Engineer: How does a binder grip a helical surface where hydrophobic side chains sit among charged ones? That is the problem for this nanobody against a nucleotide kinase from Caudoviricetes.

Target: MDTKQFLEGQAKIEDERLQNLKESIIDTSIKLMNTPNIDFKNQSVYLNKLGEDIFILEHEYGKETEITIPDHYSGAVDVISFIEKNSEYSDFNACLIFNIIKYTTRLGRKDEEVKEISKIKNYYLRLKNHIVVGNSLG

Starting nanobody: QVKLEESGGGLVQAGGSLRLSCAASGSVSIIFPMGWFRQAPGKEREFVADIYQLSGYAYYADSVKGRFTIYRDNYKNTVYLQMNSLKPEDTAVYYCNAFAILLDEHYWGQGTQVTVSS

Modelled complex:
Amino acid sequence: MDTKQFLEGQAKIEDERLQNLKESIIDTSIKLMNTPNIDFKNQSVYLNKLGEDIFILEHEYGKETEITIPDHYSGAVDVISFIEKNSEYSDFNACLIFNIIKYTTRLGRKDEEVKEISKIKNYYLRLKNHIVVGNSLG
Amino acid sequence: QVKLEESGGGLVQAGGSLRLSCAASGSVSIIFPMGWFRQAPGKEREFVADIYQLSGYAYYADSVKGRFTIYRDNYKNTVYLQMNSLKPEDTAVYYCNAFAILLDEHYWGQGTQVTVSS
Repeated sequence: MDTKQFLEGQAKIEDERLQNLKESIIDTSIKLMNTPNIDFKNQSVYLNKLGEDIFILEHEYGKETEITIPDHYSGAVDVISFIEKNSEYSDFNACLIFNIIKYTTRLGRKDEEVKEISKIKNYYLRLKNHIVVGNSLG
Repeated sequence: QVKLEESGGGLVQAGGSLRLSCAASGSVSIIFPMGWFRQAPGKEREFVADIYQLSGYAYYADSVKGRFTIYRDNYKNTVYLQMNSLKPEDTAVYYCNAFAILLDEHYWGQGTQVTVSS
């Protein structure tokens, strides 16, 4: 089952441009997940494409009006940071990619909101930083 | 580091046309959107147009829609702004901008003057 077939099996979305963006984000996320950690060249290609698609998504469908990233006052001990410290490099990347796919799939449903786009962007930024830093450290 | 080199500005009569060019060089393996902002004397810098590298989606300020066209030659890492039906209110310094997504950094050219005489 490819990404287009998967999305067509989800809730119907009449906005073809949104549907195409969702397909691109999910497809690129899967390609990134399947890219070996030592292949930074292809990781960078997919990170750039994923980033471009998410920024377009935010531009066209997200009315970001001063988004404050809530860190619950204790940012040193959040669930994502805990998983990062207790997982292998590629396992943590897969966790972030899973969340990108999850929230992208949900877009366009009755309860979808600007908050979902902010979550997608935040998981992408964490993933991008983790891969970029990981490559710098070897 | 990305370097942006602008060209194509100048003096033109109202109703005329100009084409601005912005060539990106340096560490250009990083894919980023590129575009144009402008600033008239005593005014705030304002968005004019940008274009996303991979999708080719282009966006325009309302004040230039239908008159300006942005396009990109990805082989040359060069962005062009075709400016038609120019008006005196288009007079400004035009700045090329590129956003390097992986670096979270904006890069700016030094600007090129466009002057539209009535």

Analyst: It has to cover nonpolar surface without leaving buried charges unpartnered. All structures and binding changes here are computed predictions, unconfirmed by measurement. Numbering is sequential along each chain, not by an antibody scheme.

Engineer: What happens with Ile30Ser+Ile101Phe in the binder?

Analyst: Ile30 in CDR1 has no stable contact, while Ile101 in CDR3 rests against target Gly51 and Tyr124. Predicted binding is weaker. The mutant has no reliable placement. Phenylalanine may be too bulky there, but the two edits cannot be separated.

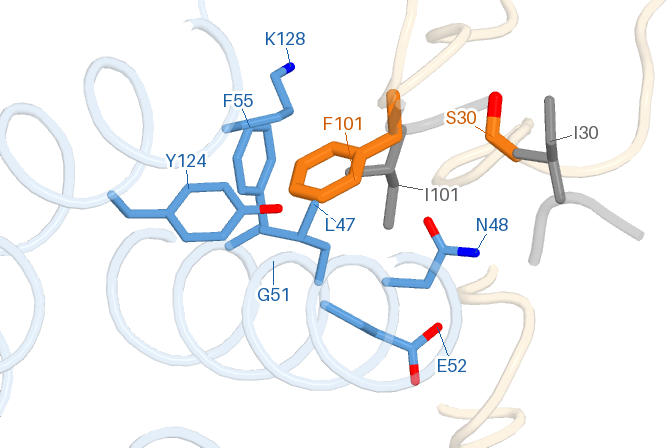
Ile30Ser+Ile101Phe, with old side chains gray, new ones orange, and target residues, including Gly51, Phe55 and Tyr124, blue. These views use one predicted model apiece and draw its polar contacts as dashes; the text counts only contacts that most of the models share.

Engineer: What about Leu54Gln in CDR2?

Analyst: Leu54 lies against target Lys49 and Glu52, and its backbone hydrogen-bonds to Glu52. Predicted affinity decreases, and the new contacts are uncertain. Those charged residues have hydrocarbon stems, which probably suit leucine better than a polar amide.

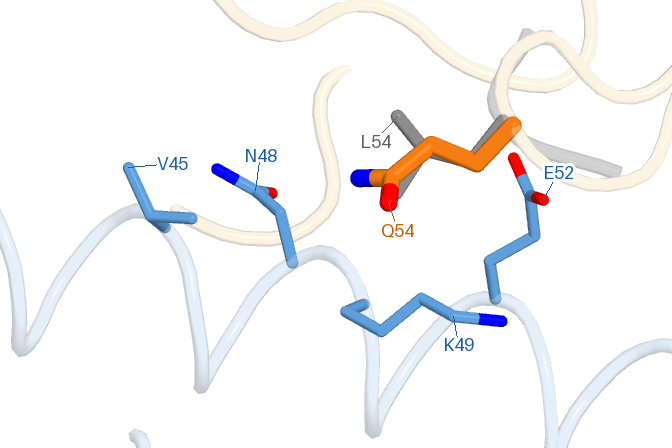
Leu54Gln beside target Asn48, Lys49 and Glu52.

Engineer: And Leu54Gly, at that same contact with Lys49 and Glu52?

Analyst: This mutant heavily underperforms in silico, with no dependable bound structure. Glycine removes the side chain and adds flexibility, so it may both lose packing and loosen the loop.

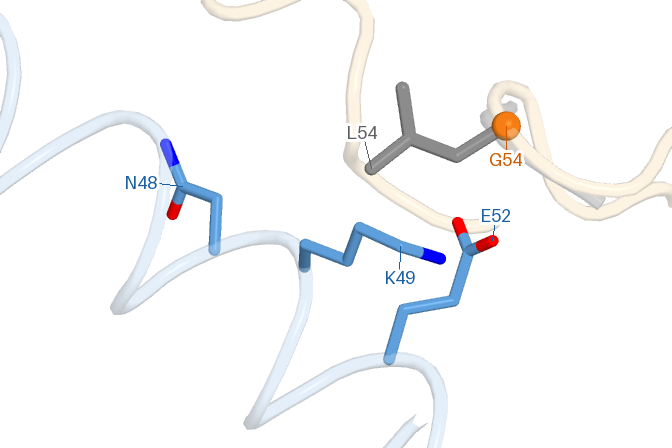
Leu54Gly laid onto the parent's pose, near target Asn48, Lys49 and Glu52.

Engineer: How does Gln53Asn+Tyr57Phe fare?

Analyst: In CDR2, the Gln53 backbone hydrogen-bonds to target Glu52, and Tyr57 touches target Arg17 and Ile56. Predicted binding is much weaker. The geometry is unresolved, so the shorter amide, the missing hydroxyl or both could be responsible.

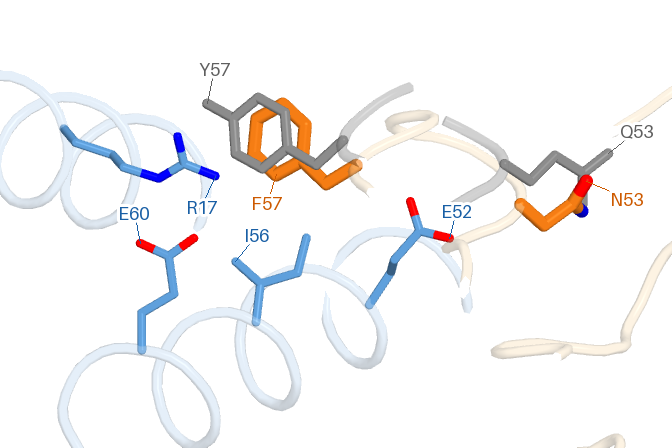
Gln53Asn+Tyr57Phe with target Arg17, Glu52, Ile56 and Glu60.

Engineer: What if Leu54Ile reshapes the side chain facing target Lys49 and Glu52?

Analyst: Predicted affinity is essentially unchanged. Isoleucine keeps both contacts and the backbone hydrogen bond, though binder Ile31 loses touch with target Asn48. Similar size and hydrophobicity seem sufficient. The starting design remains the parent sequence.

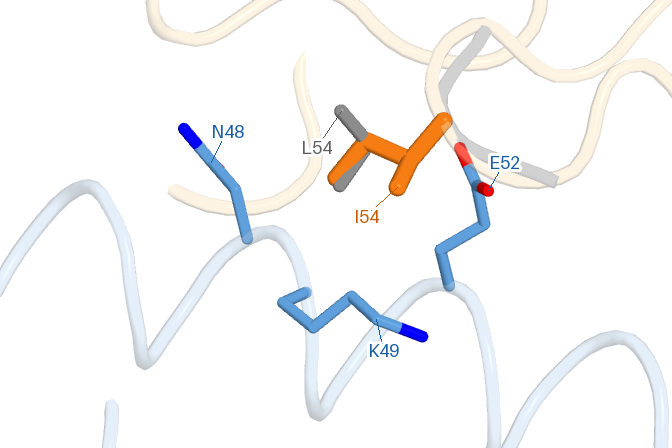
Leu54Ile against target Asn48, Lys49 and Glu52.

Engineer: What does Tyr52Trp do?

Analyst: Binder Tyr52, in CDR2, nestles against target Glu52, Phe55 and Ile56. With tryptophan, predicted binding is weaker. No trustworthy arrangement emerges, but the larger ring system may fit this space poorly.

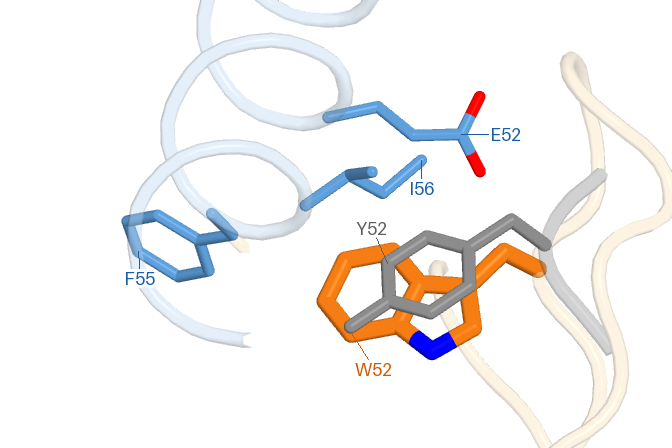
Tyr52Trp with target Glu52, Phe55 and Ile56.

Engineer: And Leu54Arg, putting a charge where leucine meets target Lys49 and Glu52?

Analyst: Predicted affinity decreases sharply, and the mutant cannot be placed with confidence. Arginine could in principle pair with the glutamate, but repulsion from the lysine and loss of compact nonpolar packing may outweigh that.

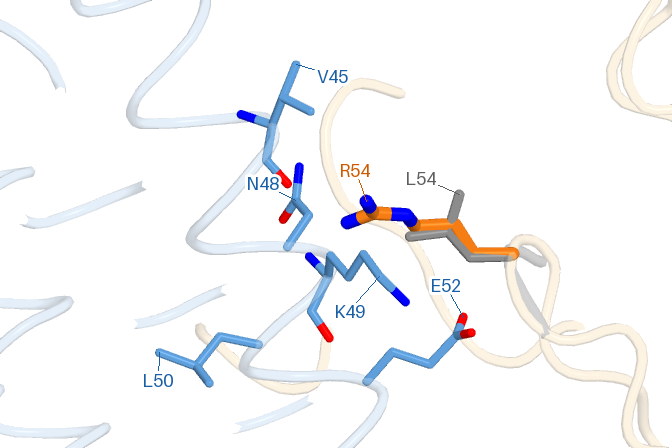
Leu54Arg laid onto the parent's pose, near target Asn48, Lys49 and Glu52.

Engineer: What about Phe99Met+Ile101Ser in CDR3?

Analyst: Phe99 contacts target Phe55, and Ile101 meets target Gly51 and Tyr124. The pair underperforms in silico by a wide margin, leaving no clear binding mode. Lost hydrophobic surface is a plausible cause, though neither edit is isolated.

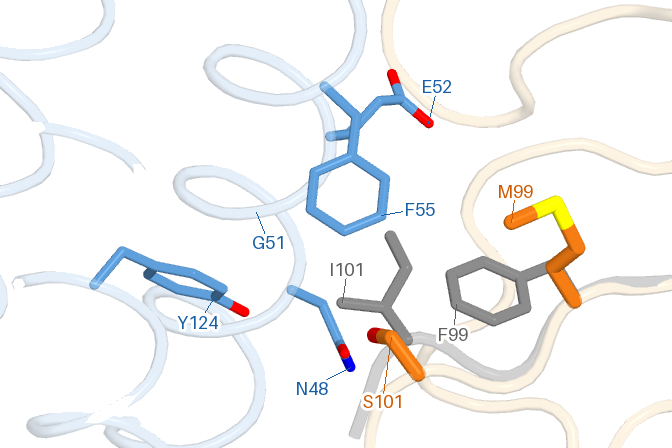
Phe99Met+Ile101Ser laid onto the parent's pose, near target Gly51, Phe55 and Tyr124.

Engineer: How does Tyr59Trp compare?

Analyst: Binder Tyr59, in CDR2, touches target His59 and Glu60, hydrogen-bonding to the latter. Predicted binding is stronger, so this mutant becomes the parent sequence. Tryptophan keeps only the His59 contact, while binder Tyr57 takes over the bond to Glu60 and also meets His59. Binder Leu54 gains target Asn48, whereas Tyr57 leaves target Arg17 and Phe99 leaves target Phe55. The benefit may come from this resettling as much as from the broader ring.

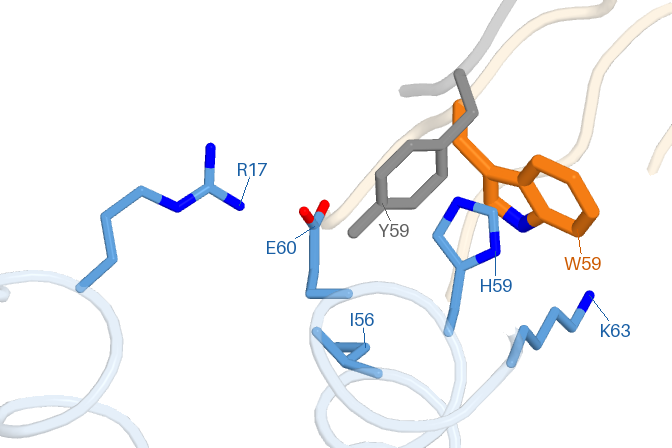
Tyr59Trp near target Ile56, His59 and Glu60.

Engineer: What does Asp104Ser do to that parent sequence?

Analyst: There, Asp104 in CDR3 forms a salt bridge with target Lys128. Predicted affinity decreases greatly. The new contacts are unclear, but neutral serine cannot replace the charge pairing, which likely explains the loss.

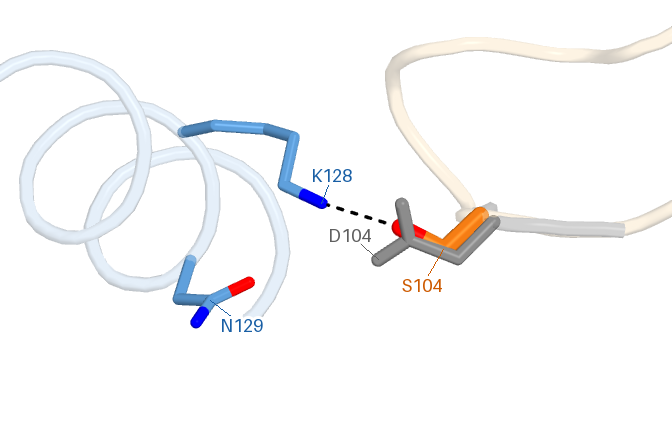
Asp104Ser beside target Lys128 and Asn129.

Engineer: And Tyr52His, changing the ring that meets target Glu52, Phe55 and Ile56?

Analyst: Predicted binding is far weaker, without a credible docked structure. Histidine is smaller and more polar. Taken with the tryptophan result, this suggests that tyrosine's particular size and shape matter.

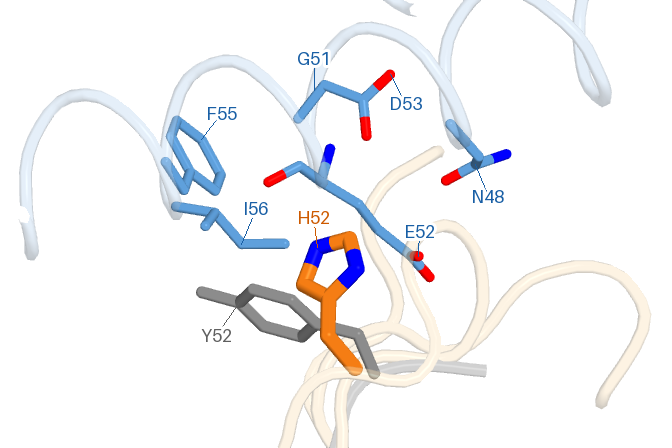
Tyr52His laid onto the parent's pose, near target Glu52, Phe55 and Ile56.

Engineer: What comes of Leu54Phe+Leu102Met?

Analyst: Leu54 now touches target Asn48, Lys49 and Glu52, while Leu102 in CDR3 lies against target Ser44, Leu47, Asn48 and Lys128. In silico, the mutant underperforms severely, and its position is uncertain. Both replacements are hydrophobic, so shape may be the problem at either site.

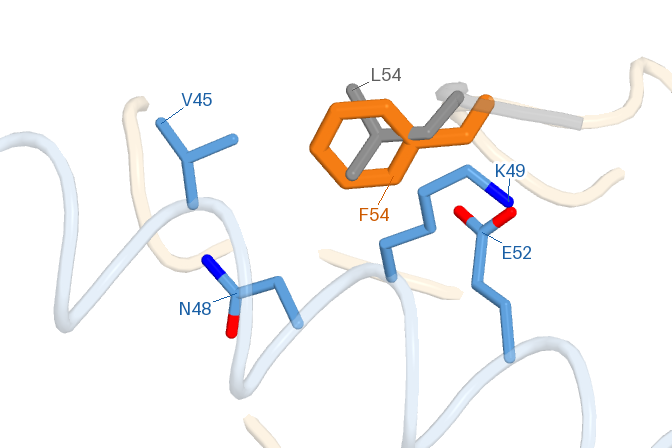
Leu54Phe with target Asn48, Lys49 and Glu52.

Engineer: How about Leu54Ile+Asp104Arg?

Analyst: Leu54 has those same neighbors, and Asp104 pairs with target Lys128. Predicted affinity decreases steeply, with no reliable contacts to inspect. Since isoleucine alone is tolerated in the starting design, suspicion falls on the charge reversal facing the lysine.

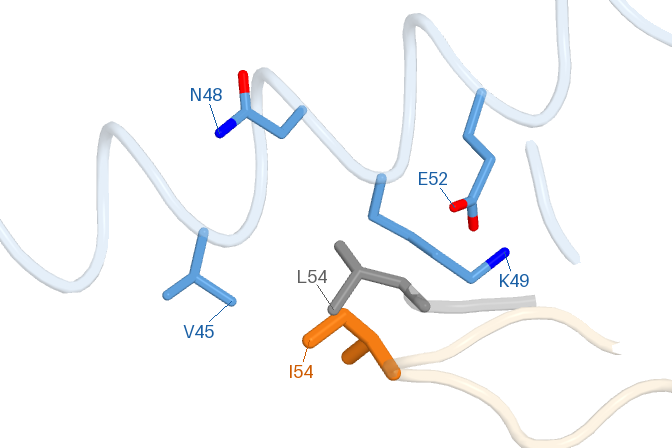
Leu54Ile with target Val45, Asn48, Lys49 and Glu52.

Engineer: What happens with Gln53Ala?

Analyst: Gln53 engages target Glu52 through its backbone. The mutant outperforms the parent sequence in silico, and the edit is carried forward with Tyr59Trp. Alanine keeps the same hydrogen bond, so the contacts do not explain the gain. Perhaps a small nonpolar side chain suits this loop better than an amide.

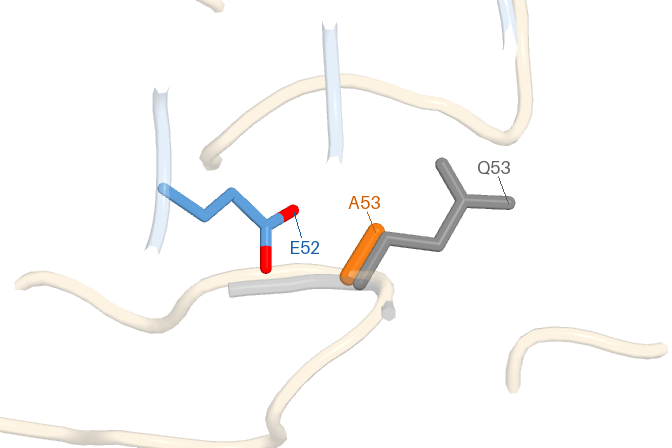
Gln53Ala beside target Glu52.

Engineer: And Pro33Lys+Ser55Thr?

Analyst: Pro33 in CDR1 has no persistent target contact. Ser55 in CDR2 hydrogen-bonds to target Glu52 through both backbone and side chain. Predicted binding is much stronger, and both edits join the parent sequence.

Threonine retains those bonds and adds packing against target Glu52 and Ile56, plausibly through its extra methyl group. Lys33 finds no lasting partner, but neighboring Phe32 now reaches target Gly51, Glu52 and Phe55, perhaps because removing proline frees the loop. Meanwhile, binder Ile31 and Leu102 lose target Asn48, and Tyr52 loses target Ile56. Neither edit can take the credit alone.

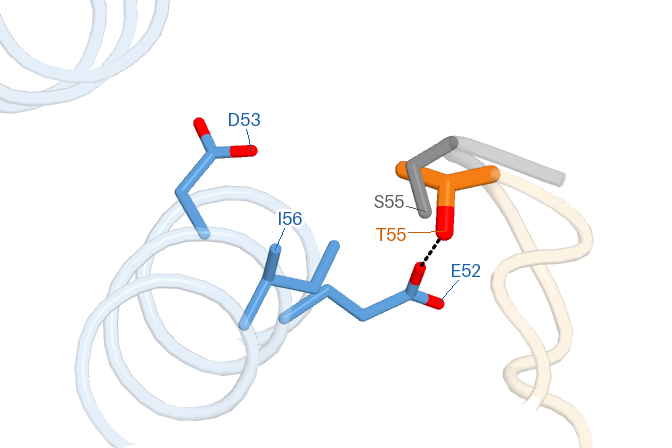
Ser55Thr with target Glu52, Asp53 and Ile56.

Engineer: What does Leu102Phe do?

Analyst: Leu102 now sits among target Ser44, Leu47, Lys128 and Val132. Predicted affinity decreases, so leucine stays. Phenylalanine keeps those partners and adds target Asn48, so the contacts alone do not account for the result. The rigid ring may fit less comfortably.

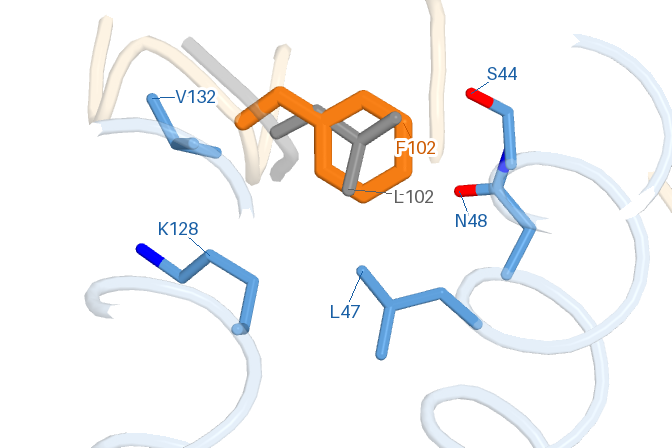
Leu102Phe among target Ser44, Leu47, Asn48, Lys128 and Val132.

Engineer: Which design is best overall?

Analyst: The one carrying Pro33Lys+Gln53Ala+Ser55Thr+Tyr59Trp. Its predicted binding is far stronger than the starting nanobody's, and its interface is modelled with confidence.

Final nanobody: QVKLEESGGGLVQAGGSLRLSCAASGSVSIIFKMGWFRQAPGKEREFVADIYALTGYAWYADSVKGRFTIYRDNYKNTVYLQMNSLKPEDTAVYYCNAFAILLDEHYWGQGTQVTVSS

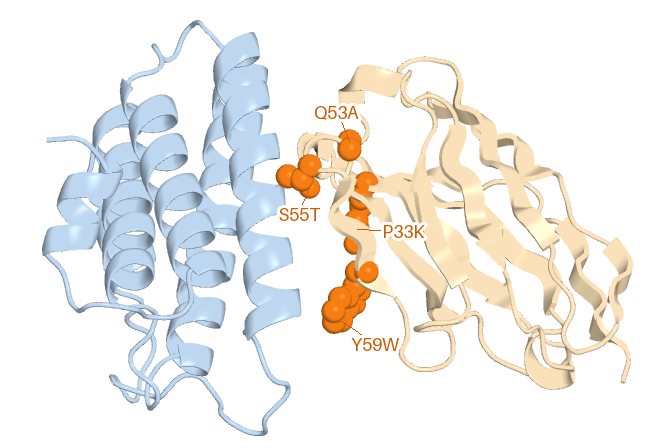
The final complex, with the target pale blue, the binder pale orange, and side chains that differ from the start as orange spheres.

Engineer: So what does this target want from a binder?

Analyst: The predictions favor a CDR2 that holds target Glu52 with backbone hydrogen bonds from positions 53 to 55. That means a small alanine at 53, leucine or isoleucine at 54, and threonine at 55, whose benefit is seen only together with Lys33. Around these, binder aromatics Phe32, Tyr52, Tyr57 and Trp59 cover the target's helical surface from Asn48 to Glu60, with the tyrosines also supplying hydrogen bonds.

In CDR3, they favor aliphatic Ile101 against target Phe55 and Tyr124, Leu102 against target Leu47 and Val132, and a negative charge at 104 for target Lys128. They disfavor glycine, glutamine or arginine at binder position 54, tryptophan or histidine at 52, phenylalanine at 102, and removing the acid at 104.